Engineer: The target is the Gcp-like domain-containing protein from Candidatus Babeliales.

Target sequence: MSYIITIQYPYQYLEVSIACNSITLETVVVPKIQAVGLIIPTLAQLLTNHGLILSDIACIGINTGPGPFNTLRAIIATANGISFAQKTPLIDCNGLELLLQENKQEHQVAILDAFGNDVYFAIKSSGQQGYTSICNLVEMLNNTYKNQSLLFVGNGSVKHQLYISQKFAGNAHIDQELLFASSTALLNQTYKKYRENNTATEIFPLYFQSPVTKS

Starting minibinder sequence: MKKFIWEEVEDDDGNVLVVIASEKKGVLAYSKKDDNTISVYNLKGELIKTVKDPEEAEEVLKE

Predicted complex (target, then binder):
């Protein structure tokens, strides 16, 4: 039996879960305002509720983004501190890839909000990921998926749904509910990487190179 | 060769987190944007000290 902690930050709240193997035992949500200050107390409460101590934890899985970068850095610094002190293995998970795993379709794009008109994206069929404007992304999608159906997931898809619906040159299906990776998707990927010995002692926020910009 | 780490991170709301960890015990220090106090927690989640600067928080690790 392997007890696992997972942590992610769906933009407005901290989500901390404890699991046994691939089965969630409990999930706690902490509002944005309190999130960074309550990571350790929340973790301690989860452990106590299940009769565990931190040394009982086999690994910590973290959705490392993309997303609100400085808050992600704070969460990751805390996890790195725990791993330094306790030698707890860390597992990073890409939030865009987790989104693309929620549905089986190959014609999907995951879009997370990068504020303003900017987005983080991942295209399932090509594996392309990056940071760009919604305008540039739709232009890229039109070059590949003209006259085809495409499933759009992630909070950026909903934020920009009018633009996507008006400018995508195919049949856009925009998922109104799949805004961010589920705790189940994060746990499943964490457990998979744990069984593969795909772990680290230090992790970092997900970084994307800026696209070539036109001035 | 690292016996402890020290990291200071500002979140997106201007709150400052100071992470201090040693190979044998970890502590978490937290300060709010407009609050000059730092709460120091052990890895059991217990508040062990309230201090006014990161140097005082670091003293917890030197025992």
């Amino acid at each position: 039996m392997s007890y696992i902690i997972t942590i992610q930050y769906p933009y407005q709240y901290l989500e901390v879960s404890i699991a046994c193997n691939s089965i969630t035992l409990e999930t706690v949500v902490v509002p944005k305002i309190q999130a960074v200050g309550l990571i350790i107390p929340t973790l301690a409460q989860l452990l106590t509720n299940h009769g565990l101590i931190l040394s009982d934890i086999a690994c910590i899985g973290i959705n490392t983004g993309p997303g609100p970068f400085n808050t992600l850095r704070a969460i990751i610094a805390t996890a790195n501190g725990i791993s330094f002190a306790q030698k707890t293995p860390l597992i990073d998970c890409n939030g865009l890839e987790l989104l693309l795993q929620e549905n089986k379709q190959e014609h999907q794009v995951a879009i997370l909000d990068a504020f303003g008109n900017d987005v983080y994206f991942a295209i399932k069929s090509s594996g392309q990921q990056g940071y760009t404007s919604i305008c540039n992304l739709v232009e890229m999608l039109n070059n590949t998926y003209k006259n085809q159906s495409l499933l759009f997931v992630g909070n950026g898809s909903v934020k920009h749904q009018l633009y996507i619906s008006q400018k995508f040159a195919g049949n856009a299906h925009i998922d109104q509910e799949l805004l961010f990776a589920s705790s189940t998707a994060l746990l499943n990927q964490t457990y998979k990487k744990y069984r593969e010995n795909n772990t680290a002692t230090e992790i970092f926020p997900l970084y994307f190179q800026s696209p070539v910009t036109k001035s | 060769m690292k016996k402890f780490i020290w990291e200071e991170v500002e979140d997106d709301d201007g709150n400052v987190l100071v992470v201090i960890a040693s190979e044998k015990k970890g502590v978490l220090a937290y300060s709010k944007k407009d609050d000059n106090t730092i709460s120091v927690y052990n890895l059991k989640g217990e508040l062990i000290k309230t201090v006014k600067d990161p140097e005082e928080a670091e003293e917890v690790l030197k025992e």

Analyst: All structures and binding outcomes here are predicted rather than measured.

Engineer: What do the binder mutations I5F and L17I do?

Analyst: The pair ranks better and becomes the running best. On strand 1, Ile5 contacts only the target's Phe84, while the larger Phe5 also reaches Asn80 and Gly81, plausibly covering more of that helix. Strand 2's Ile17 keeps leucine's target partners, Val36 and Ala74. Neither mutation's share is isolated.

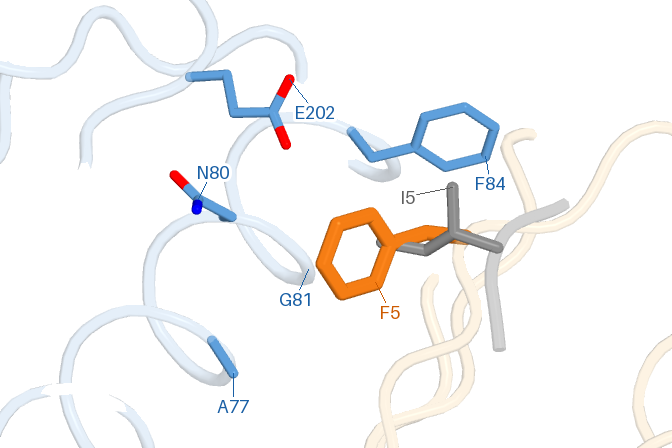
I5F is shown with the old side chain gray, the new one orange, and target residues including Asn80, Gly81 and Phe84 blue. Throughout, dashed lines are the polar contacts of just the one model drawn; the text goes by what most predictions agree on, which may be fewer bonds.

Engineer: How about F5H with V19N?

Analyst: That ranks worse and is dropped. His5 loses the target's Gly81. On strand 2, Asn19 hydrogen-bonds to the target's Ala77 backbone but loses Thr78. Polar groups may be a poor trade for nonpolar packing here.

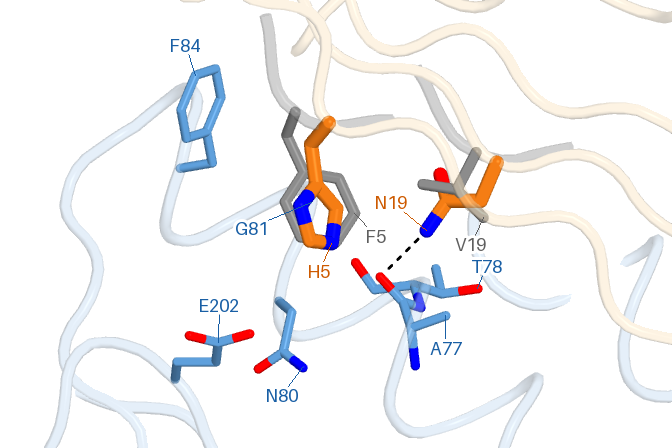
F5H and V19N appear beside target Ala77, Thr78, Gly81 and Phe84.

Engineer: And E10D with V19E?

Analyst: The design ranks far worse, with no reliable binding arrangement predicted. Binder Glu10 only grazes the target, whereas Val19 lies against target Ala77 and Thr78, so burying a charge at 19 is the likelier problem.

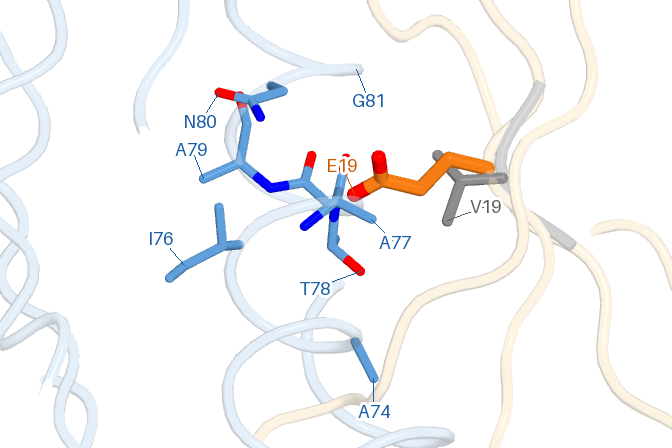
V19E is overlaid on the earlier design's pose, near target Ala77 and Thr78.

Engineer: What comes of E8Y and A57V?

Analyst: They rank better, and both are kept. Binder position 8 only brushes target Arg73 either way, and helix position 57 has no stable target contact. The binder's Glu7 gains a salt bridge to Arg73, so the benefit may be indirect.

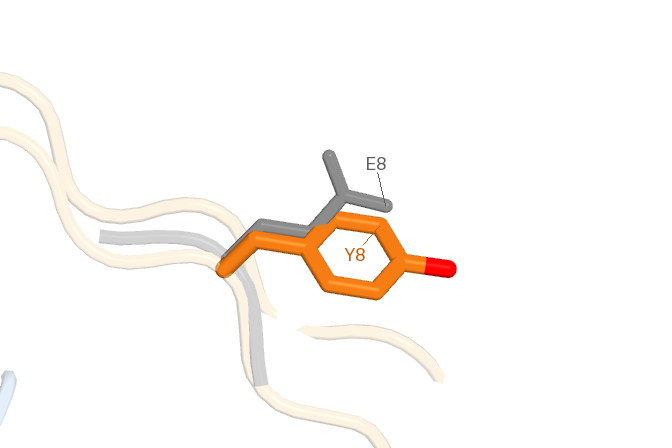
E8Y is shown with no target residue close enough to draw.

Engineer: What about A21P and G26N?

Analyst: Those rank far worse, leaving the binder's placement uncertain. Ala21, in strand 2, rests against target Gly81, and Gly26, in strand 3, skims target Ala85. Proline could disrupt the strand, or asparagine could crowd glycine's space.

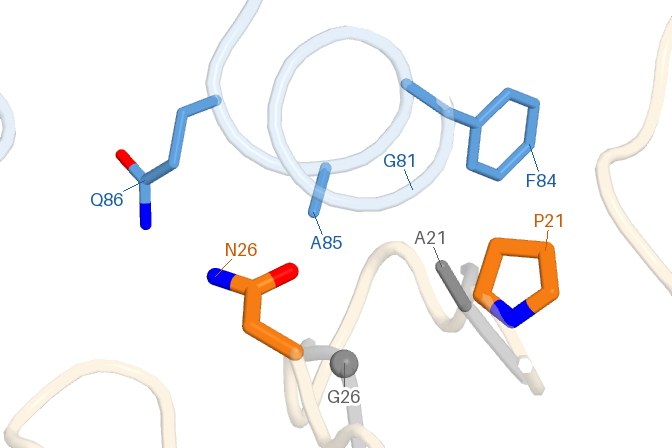
A21P and G26N appear with target Gly81, Phe84, Ala85 and Gln86.

Engineer: How do I17L and K24P fare?

Analyst: They rank better, giving a new running best. The restored Leu17 touches target Val36 and Ala74, where Ile17 by now touches only Val36. The backbone hydrogen bond from binder loop position 24 moves from target Ala85 to Gln86, and binder Tyr8 gains one to target Arg73. Proline may stiffen the loop, though either mutation could be responsible.

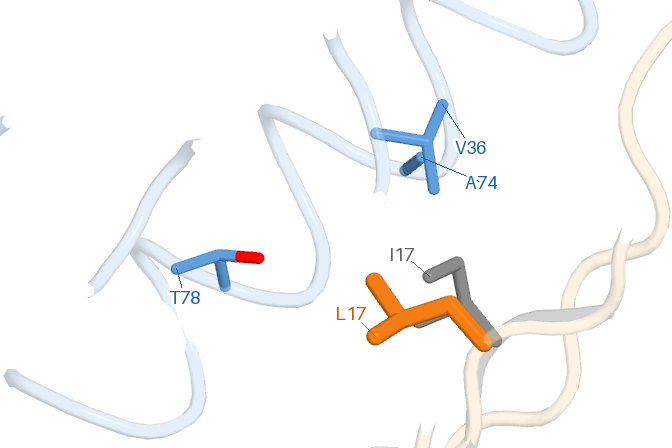
I17L is shown beside target Val36, Ala74 and Thr78.

Engineer: And Y8E with P24I?

Analyst: This step ranks far worse, so the binder keeps Tyr8 and Pro24. The variant loses their backbone hydrogen bonds to target Arg73 and Gln86, along with binder Glu7's salt bridge. The replaced side chains may matter by positioning the backbone.

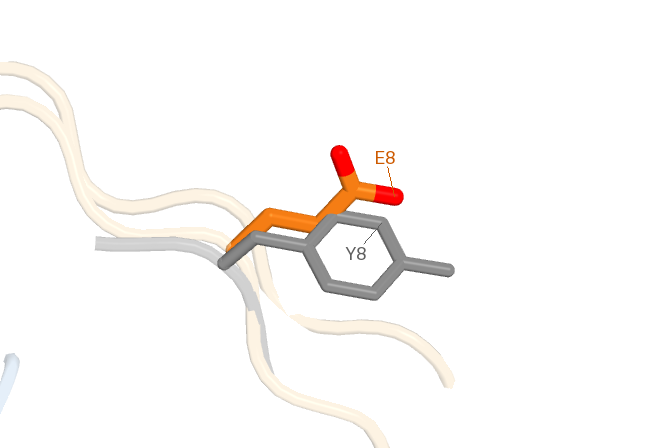
Y8E is shown with no target residue within drawing range.

Engineer: What happens with F4Y, P24G, L28V and Y30F?

Analyst: Together they rank better and carry forward. Tyr4, like Phe4, only grazes target Phe84, while Gly24 trades the bond to target Gln86 for one to Ala85's backbone. On strand 3, Val28 keeps target Ile40 but loses Thr78, and Phe30 keeps target Val36 and Gly37, suggesting tyrosine's hydroxyl is dispensable. Binder Leu43 also gains target Ile82. No single mutation can take the credit.

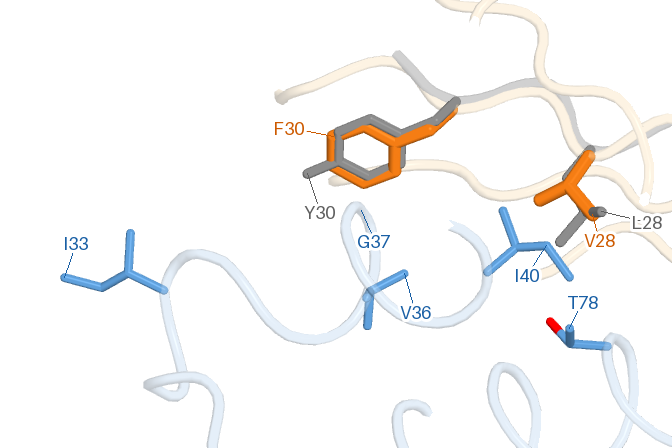
Y30F and L28V appear near target Val36, Gly37, Ile40 and Thr78.

Engineer: What about L17A, K25L, L43K and K44E?

Analyst: That set ranks far worse and yields no dependable model of the complex. Alanine probably leaves a gap at target Val36 and Ala74, and Lys43 puts charge where the loop's leucine meets target Ile82. Binder Lys25 and Lys44 have little contact to lose.

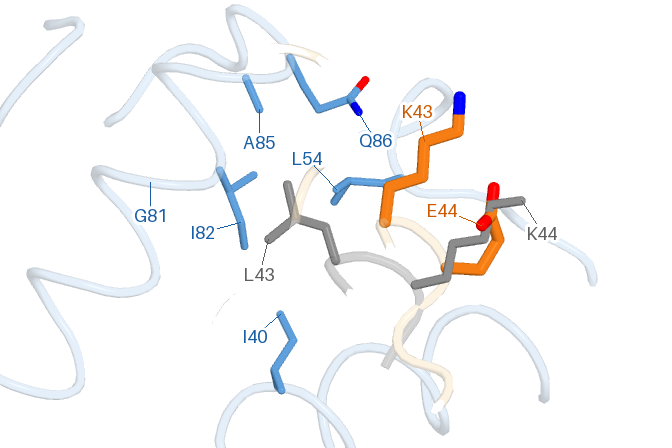
L43K and K44E are overlaid on the earlier design's pose, near target Ile40, Leu54 and Ile82.

Engineer: And E10L, L17F, V19T and F30M?

Analyst: These also rank far worse. Met30 loses the ring's contacts with target Val36 and Gly37. Binder Phe17 and Thr19 keep their partners, and Leu10 stays peripheral. Losing the ring is a plausible cause, though extra bulk at 17 or polarity at 19 could contribute.

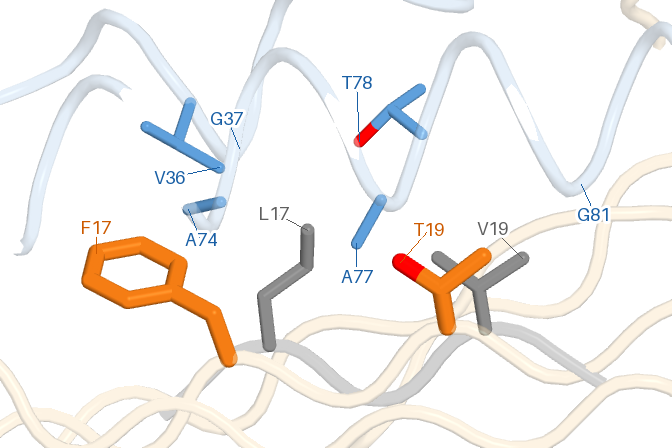
L17F and V19T are shown with target Val36, Ala74 and Ala77.

Engineer: What do E7K and A21L do?

Analyst: The variant ranks far worse, and its docking is unresolved. Lys7 would face target Arg73 with a like charge instead of a salt bridge. Leucine may also be too large where binder Ala21 fits against target Gly81 and Phe84.

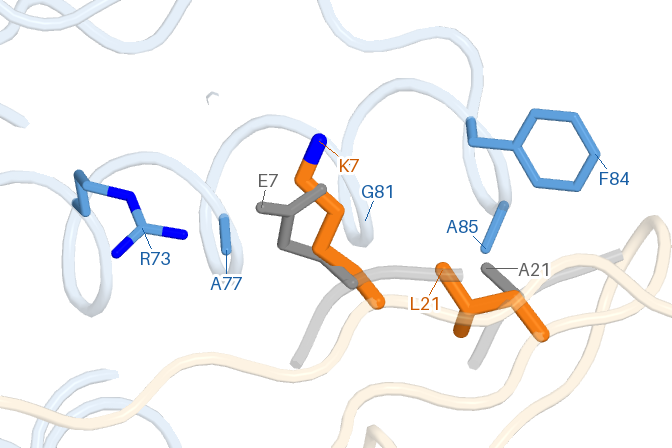
A21L and E7K appear beside target Arg73, Gly81 and Phe84.

Engineer: How about S22K with G45A?

Analyst: It ranks worse. The binder's loop residue Ala45 now rests against target Ile40 and Ala44, which glycine only skims, while position 22 on strand 2 stays marginal. The contacts don't explain the decline.

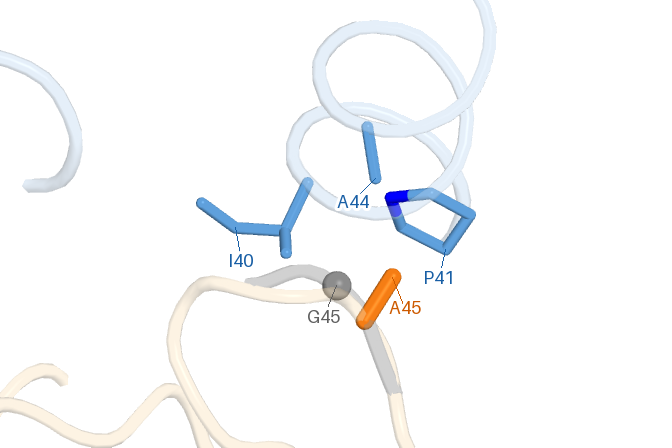
G45A is shown with target Ile40, Pro41 and Ala44.

Engineer: What of F5Y, S22L, K25M and L43V?

Analyst: The ranking is about level, so the running best stands. Tyr5 keeps phenylalanine's contacts, reaches target Glu202 and hydrogen-bonds to target Asn80. Val43 adds target Ala85 and Gln86, while binder positions 22 and 25 remain at the fringe. Added contacts need not improve predicted binding.

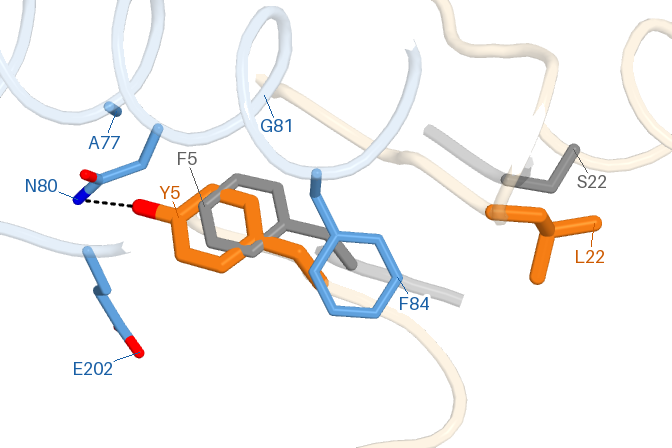
F5Y and S22L appear near target Asn80, Phe84 and Glu202.

Engineer: And D11Y with S22N?

Analyst: That pair ranks far worse. On strand 1, Tyr11 keeps target Val36 and adds Asn70, but binder Asp12 and Tyr8 lose their hydrogen bonds to target Asn70 and Arg73. Binder Asn22 stays marginal. The bulky ring may displace neighbouring polar contacts.

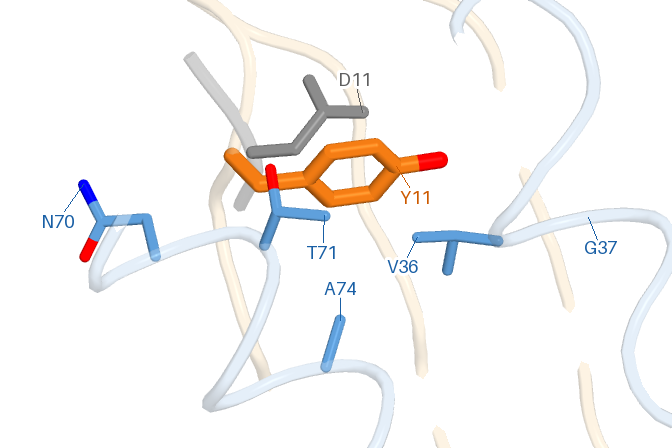
D11Y is shown beside target Val36, Asn70 and Thr71.

Engineer: What follows from F5Q and F30W?

Analyst: They rank far worse. Gln5 retains target Phe84 but loses Ala77, Asn80 and Gly81. Trp30 keeps target Val36 and Gly37, while binder Glu7 and Tyr8 lose their bonds to target Arg73. Reduced coverage of the helix may be the cost.

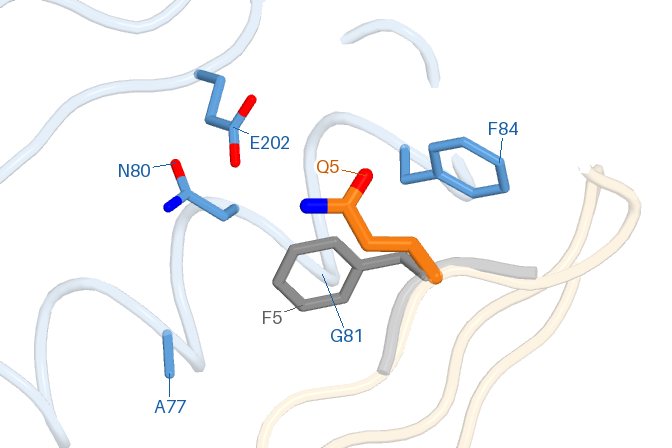
F5Q appears with target Ala77, Asn80, Gly81 and Phe84.

Engineer: And F5S with F30W?

Analyst: Again the design ranks far worse. Little Ser5 reaches only target Phe84, and binder Glu7's salt bridge disappears. This fits a need for a large ring at 5, but both steps include Trp30, which could hurt despite keeping its contacts.

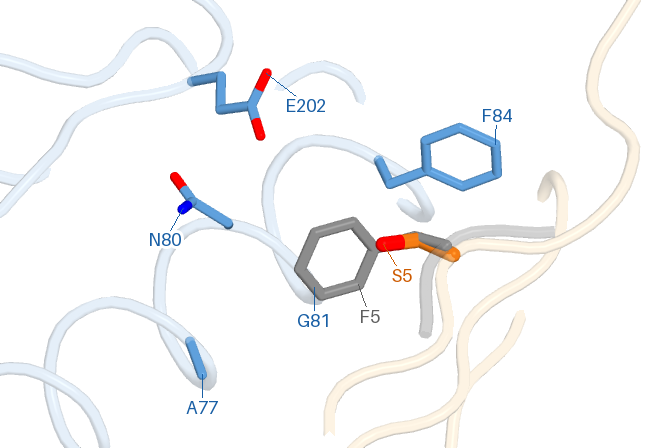
F5S is shown near target Ala77, Asn80, Gly81 and Phe84.

Engineer: How do K3V and S22W fare?

Analyst: They rank worse and are left out. Before and after, binder loop position 3 only grazes target Phe84, and position 22 only skims Phe84 and Ala85. Binder Tyr41 loses target Ile40, but the contacts offer no clear cause.

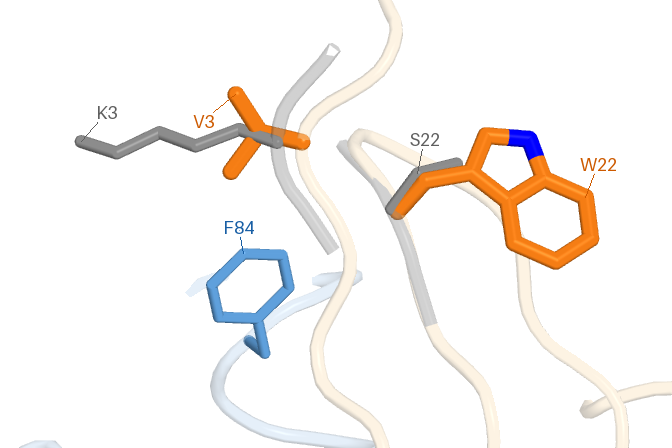
S22W and K3V appear with target Phe84.

Engineer: Which design is best overall?

Analyst: The one from the eighth step, which ranks far better than the start. Relative to the starting sequence it carries F4Y, I5F, E8Y, K24G, L28V, Y30F and A57V.

Final sequence: MKKYFWEYVEDDDGNVLVVIASEGKGVVAFSKKDDNTISVYNLKGELIKTVKDPEEVEEVLKE

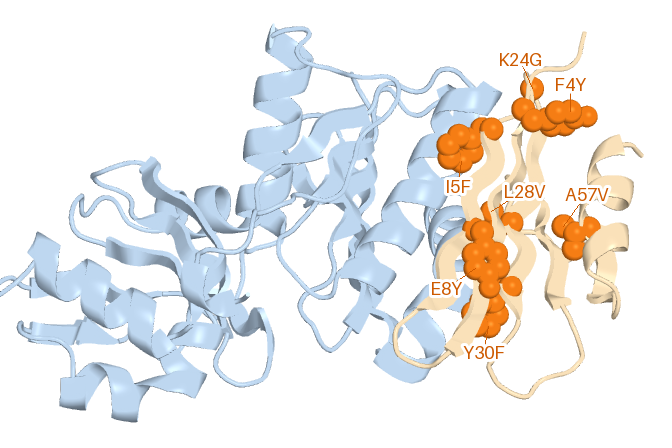
The final complex shows the target in pale blue and the binder in pale orange, with side chains that differ from the start as orange spheres.

Engineer: What does this target want from a binder?

Analyst: The predictions favor a largely nonpolar sheet laid against the target's helices. That means an aromatic ring at binder position 5 spanning target Ala77, Asn80, Gly81 and Phe84, with compact Val19 against target Ala77 and small Ala21 against target Gly81. The binder's Leu17, Val28, Phe30 and Tyr41 cover the target patch around Val36 and Ile40, and its Leu43 meets target Ile82.

Among polar contacts, they favor an acid at binder position 7 facing target Arg73, which also bonds to the backbone of binder Tyr8. Binder Asp12 and Gly24 supply hydrogen bonds to target Asn70 and Ala85.

They disfavor designs with histidine, glutamine or serine at binder position 5, polarity at 19, proline or bulk at 21, lysine at 7 or 43, tyrosine at 11, or methionine or tryptophan at 30. Because every step combines mutations, each of these preferences remains an inference.